The starting design is a helical minibinder of 80 residues, modelled with its third helix lying across the strands and neighbouring loops of a DUF3467 domain-containing protein from a Gemmatimonadota bacterium.

Target sequence: MKKENKADGLDEATLGGYTEVHERPPAFEGSDGFPYTVSVEIETSKDLEAPYIVYLVFPRWASTGLGITGHLQTPILYREKTREQAEIAISMLKLSDIKLLLEEGIASDHDD

Starting binder sequence: MKKSMSEKELRELADELAEEALESEGYESFEEAIESVLSVAREVLEELGFGEDEENRDIYRRLNYFLQLDYYLKLYRRRR

The binder's Y65, Q68 and L69 gather around target W61, with Y72, L73 and Y76 following along the helix. Beyond them, binder R77 and R80 meet target glutamates, while R11 on the first helix reaches the backbone of target E23. All structures and outcomes here are computed predictions, and none has been confirmed by experiment. Each trial is compared with the baseline, the best design so far.

What does Q68Y do to a binder glutamine that rests against target W61 and hydrogen-bonds to the backbone of target I68? The swap is predicted to be severely damaging. No reliable binding arrangement emerges, perhaps because a rigid ring cannot reproduce the amide's fit beside the target loop.

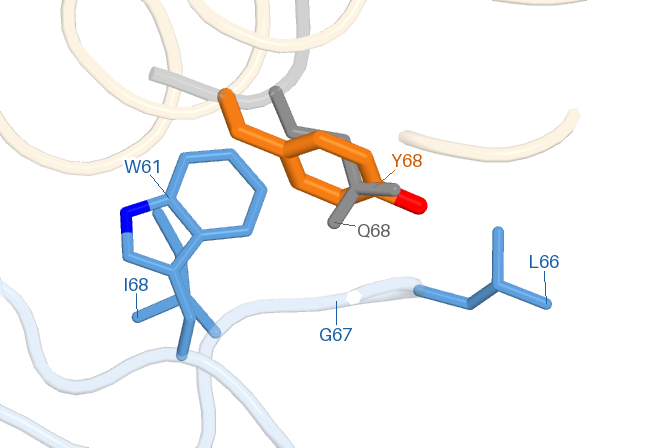
Q68Y beside target W61, L66, G67 and I68, with the old side chain gray, the new one orange and target residues blue. Each close-up shows one of several predicted models, with close polar atoms joined by dashes; the discussion ignores those that don't recur across predictions.

Binder L69 lies against target P59 and W61, so how does L69W fare? It is expected to reduce affinity. The tryptophan hydrogen-bonds to target S39 and touches V57, P59, I68 and H71, but it leaves W61 and the binder sits differently. Its bulk probably forces the rearrangement.

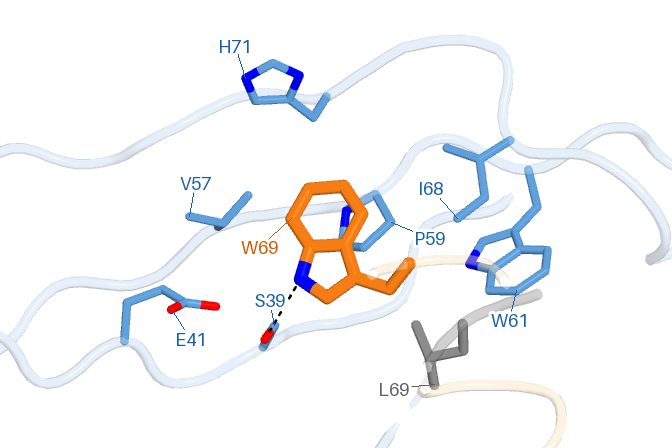
L69W with target S39, V57, P59, W61 and H71.

What about R80Q, where the binder's arginine forms salt bridges with target E41 and E43 and a hydrogen bond with Y55? The prediction is that this is damaging. Glutamine finds no lasting partner, and the binder shifts, gaining contacts at target P25, T37 and G67 but losing others at E23, S39 and E41. The positive charge likely anchors this end.

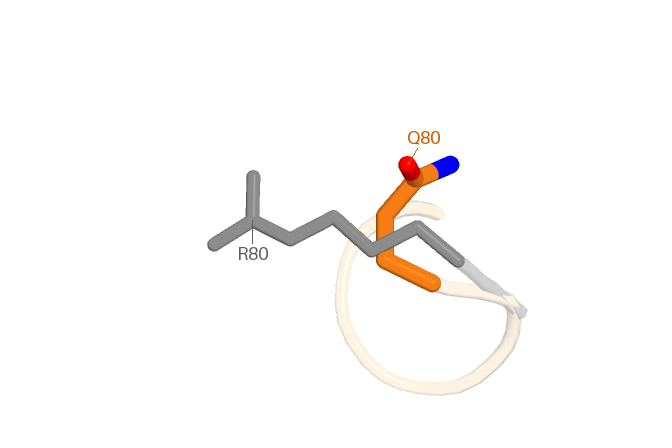
R80Q, with the old binder laid onto the new pose and no target residue near enough to draw.

How does L69I, a change of shape alone, affect the binder's contact with target P59 and W61? Affinity is expected to fall. Isoleucine keeps W61 and picks up T37 but loses P59, suggesting that branching next to the backbone fits this spot less well.

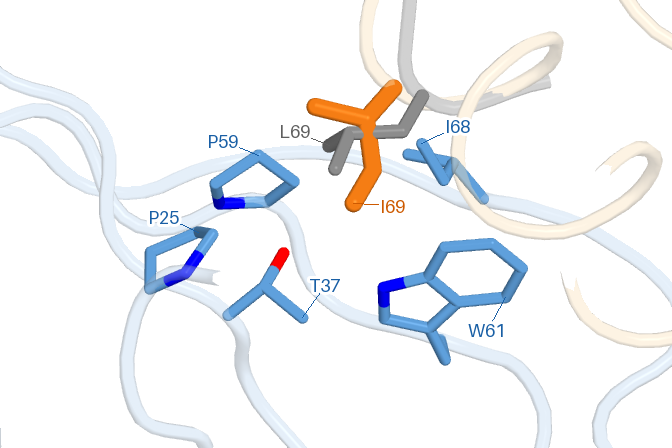
L69I with target T37, P59 and W61.

What happens when R62D and L73R come together? Binder R62 has no regular target partner, while L73 leans on target S39. The pair is predicted to be highly damaging, and the model cannot place the binder with confidence. Crowding a long, charged side chain into the interface may be responsible, but the trial cannot separate the swaps.

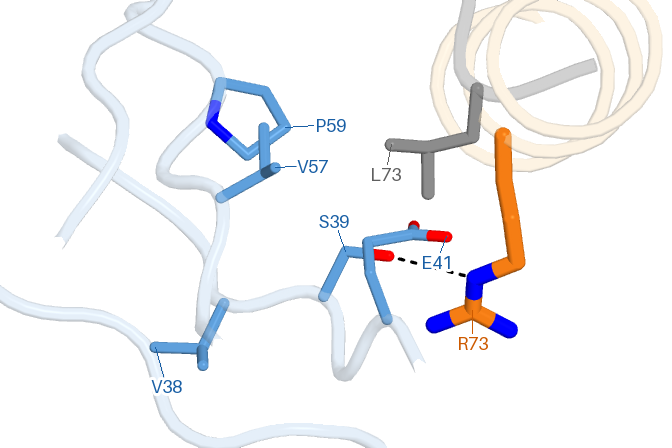
L73R with target S39, E41, V57 and P59.

Can R80Y stand in for the binder arginine that holds target E41, E43 and Y55? A large reduction in affinity is expected. Tyrosine makes no consistent contact, and the shifted binder brings its R61 near the like-charged target R24. As with glutamine, losing the salt bridges is the likely cause.

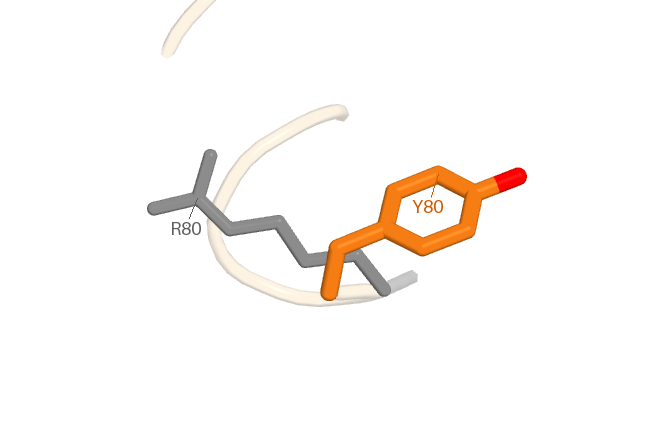
R80Y, with the old binder laid onto the new pose and no target residue near enough to draw.

What follows from Y72L with Y76D? Binder Y72 covers target I68, G70 and H71, hydrogen-bonding to the last, while Y76 lies against target E41, V57 and H71 and hydrogen-bonds to Y55 and Q73. Together the swaps are predicted to be very damaging, leaving no dependable pose. Both rings disappear and an acid could land near target E41, though neither swap can be blamed alone.

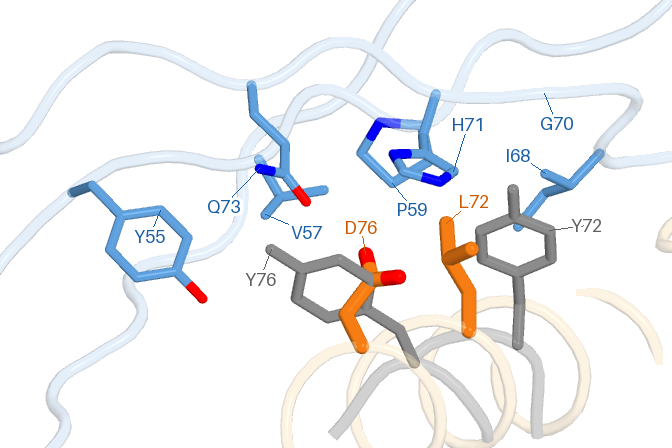
Y72L and Y76D with target Y55, V57, I68, H71 and Q73.

And Y76I by itself, at the binder position spanning target E41, Y55, V57, H71 and Q73? This is expected to reduce affinity sharply. Isoleucine touches only H71, and binder R77 loses its hydrogen bond to target S39. The site seems to need both the ring's reach and its hydroxyl.

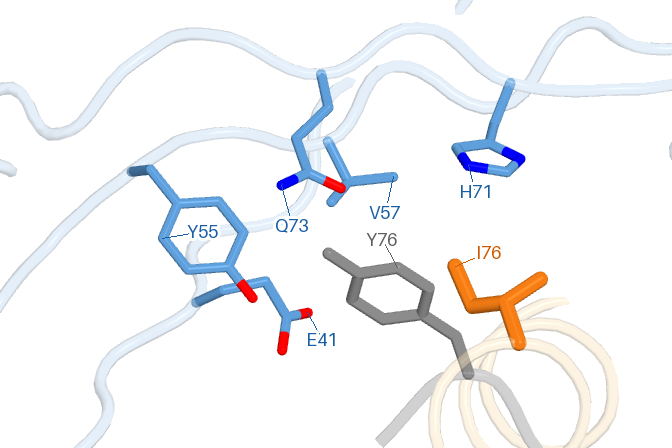
Y76I with target E41, Y55, V57, H71 and Q73.

How does Q68M compare with the binder glutamine that meets target W61 and the I68 backbone? It is predicted to be severely damaging, and no convincing complex forms. Methionine is similarly slender and flexible, which points to the missing amide as the problem.

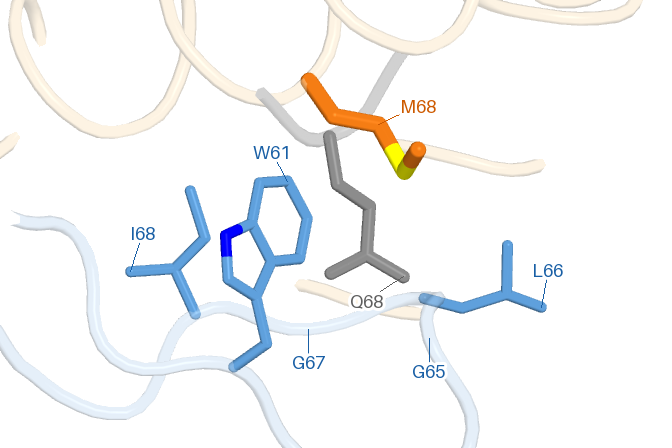
Q68M with target W61, G67 and I68.

On the binder's first helix, E7 only grazes target R24, so what does E7N do? This swap is expected to enhance affinity, and it becomes the baseline. Asparagine hydrogen-bonds to the backbone of target H22 and nestles against E23. Binder K8 and R11 also gain contacts with that glutamate, and binder F66 meets target R24. A short, neutral side chain plausibly lets the helix settle beside the acidic E23.

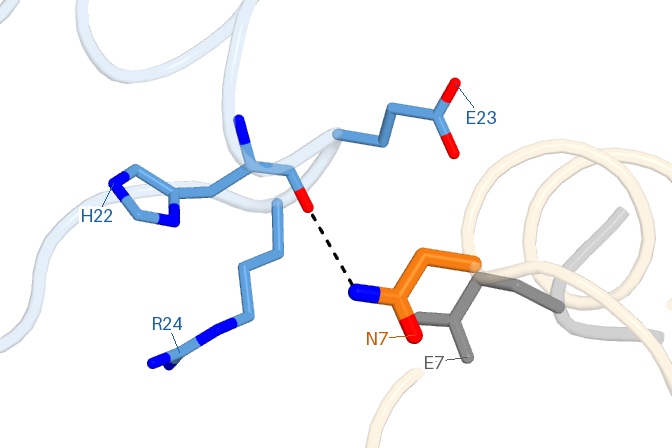
E7N with target H22, E23 and R24.

With Y76Q, what becomes of the binder's packing on target E41, V57 and H71 and its bonds to Y55 and Q73? The swap is predicted to be highly damaging, and the binder's placement becomes uncertain. Like hydrophobicity in isoleucine, hydrogen-bonding ability alone appears insufficient.

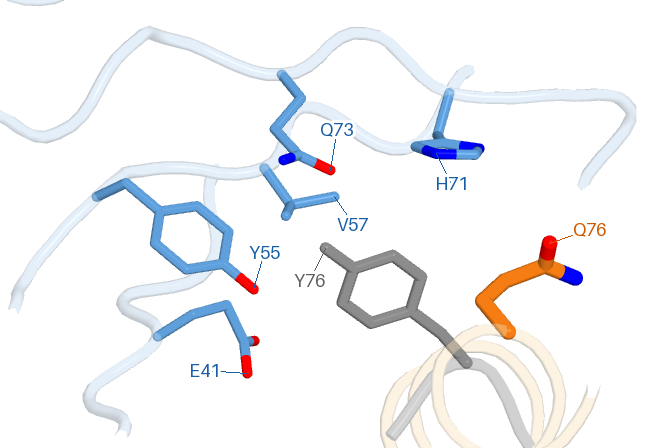
Y76Q with target E41, Y55, V57, H71 and Q73.

What of Y72S with R77N? Binder Y72 sits on target I68, G70 and H71, while R77 hydrogen-bonds to target S39 and forms a salt bridge with E41. Affinity is expected to drop steeply, with no trustworthy pose. The shorter side chains probably surrender both packing and charge pairing, in unknown shares.

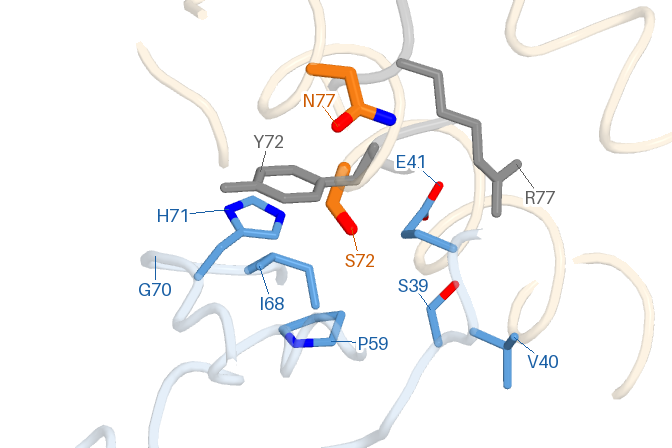
Y72S and R77N with target S39, E41, I68, G70 and H71.

Binder N7 now engages target E23 and the H22 backbone, so how does N7K play out? It is predicted to be damaging. Lysine merely brushes E23, and the contacts gained by binder K8, R11 and F66 vanish. Since asparagine outranks both glutamate and lysine, a compact amide seems more useful here than either charge.

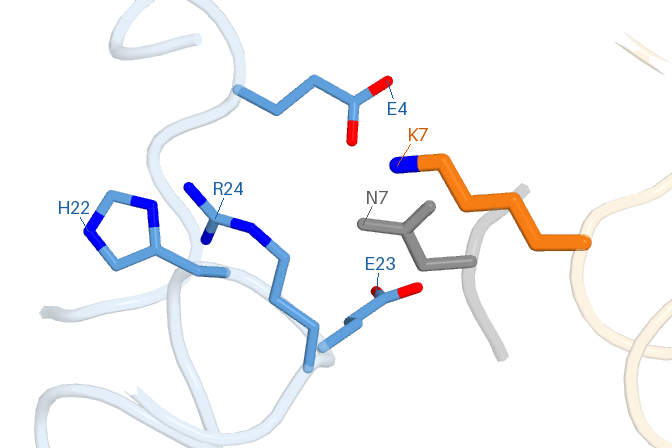
N7K with target H22, E23 and R24.

What does Y65F change, removing the hydroxyl from a binder ring that lies on target T37 and W61? The swap is predicted to be advantageous and is carried forward. Phenylalanine keeps those partners and adds target R24 and P25, although binder R11 no longer packs against target E23 and binder R77 loses its bond to target S39. Without the hydroxyl, the ring may tuck closer to the proline.

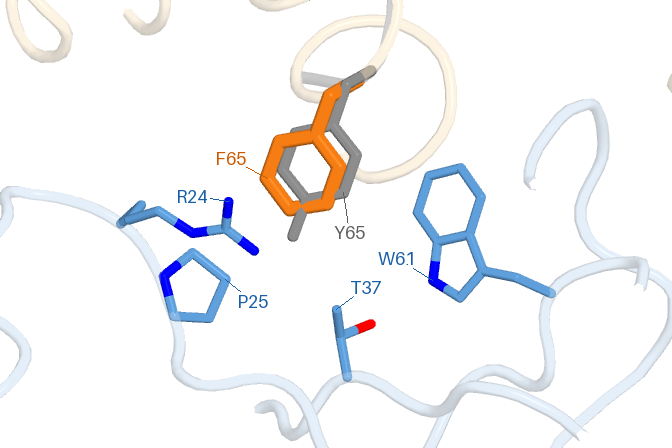
Y65F with target R24, P25, T37 and W61.

How do L38F and N64L fare together, when binder L38 has no sustained target contact and N64 just skims target L66? They are expected to enhance affinity, and both join the baseline. Binder L64 now packs against target L66, while F38 still has no steady partner. The leucine pairing is a plausible explanation, but F38 could contribute through the binder's own fold.

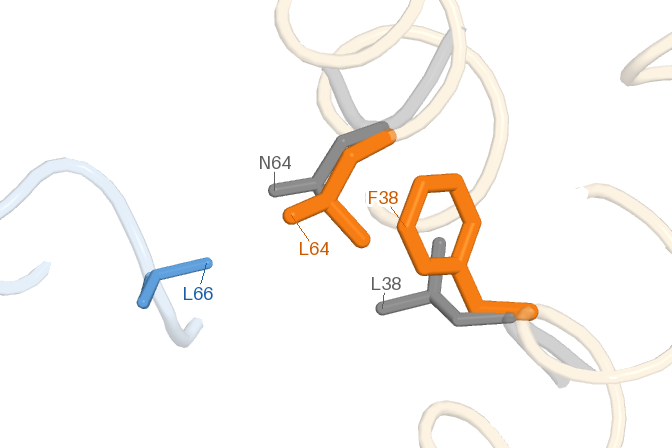
N64L and L38F with target L66.

In this baseline, binder Q68 touches target W61 and hydrogen-bonds to the G67 backbone, so what comes of Q68W? A reduction in affinity is expected. Tryptophan lies against target W61, G67 and I68, but the hydrogen bond goes, and binder F30 loses contact with target I68. As with tyrosine and methionine, a more hydrophobic side chain apparently cannot replace the amide.

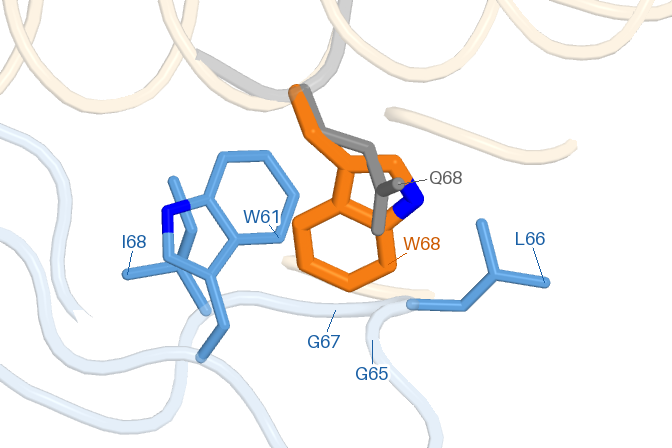
Q68W with target W61, G67 and I68.

Where does L69T leave the binder, whose leucine now contacts target P25, P59 and W61? The swap is predicted to be damaging. Threonine scarcely reaches target W61 and I68, and is probably too small and polar for this patch.

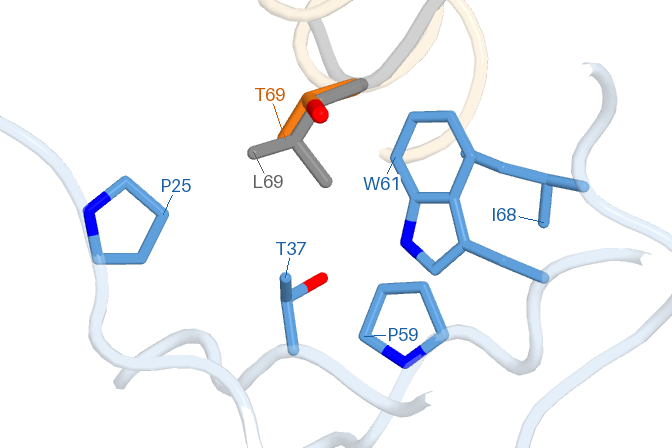
L69T with target P25, P59, W61 and I68.

And what does F66L do to the binder's contact with target R24? It is expected to reduce affinity. Leucine has no lasting partner, and binder F65 also loses target R24. Binder N7 and R11 form new polar contacts with target E23, but the backbone hydrogen bonds at target H22 and E23 disappear. The flat ring may help hold this loop against the binder.

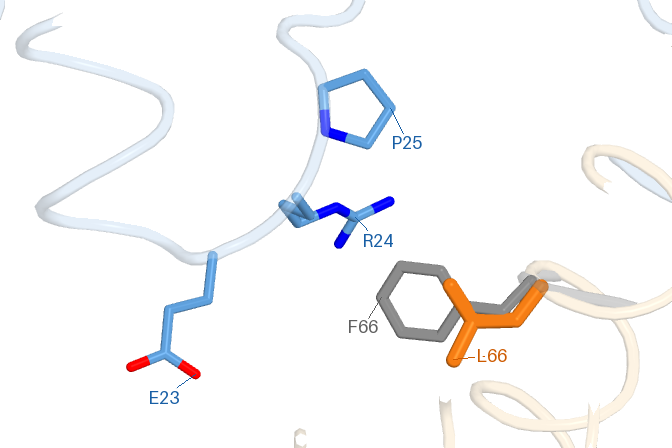
F66L with target E23, R24 and P25.

The best design overall carries E7N, L38F, N64L and Y65F. It is predicted to bind far better than the start, with a confidently modelled interface.

Final binder sequence: MKKSMSNKELRELADELAEEALESEGYESFEEAIESVFSVAREVLEELGFGEDEENRDIYRRLLFFLQLDYYLKLYRRRR

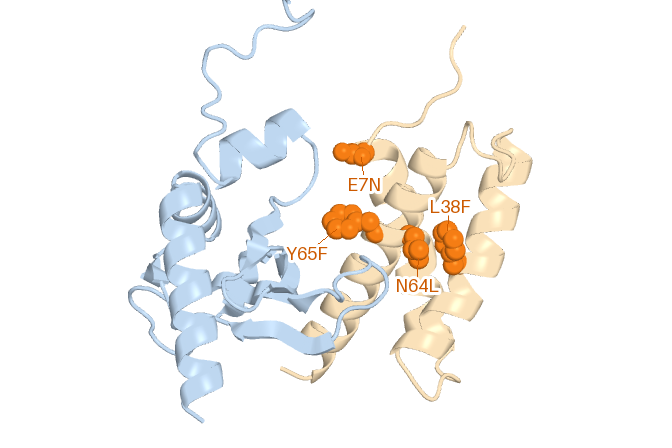
The final complex, with the target pale blue, the binder pale orange and the changed side chains as orange spheres.

For this target, the predictions favor a hydrophobic cluster around its P25, P59 and W61, supplied by binder F65 and L69. Beside that cluster they favor glutamine at binder 68 to bond with the target backbone, phenylalanine at 66 against target R24, and asparagine at 7 near target H22 and E23. Along the strands, they favor tyrosine at binder 76 and arginine at 80, facing target E41 and E43. Binder L64, Y72, L73 and R77 also look useful, though they were tested only in paired swaps.

The predictions argue against hydrophobic replacements at binder 68, changing leucine's size or branching at 69, long charged side chains at 7, removing the rings at 66 or 76, and neutralizing 80.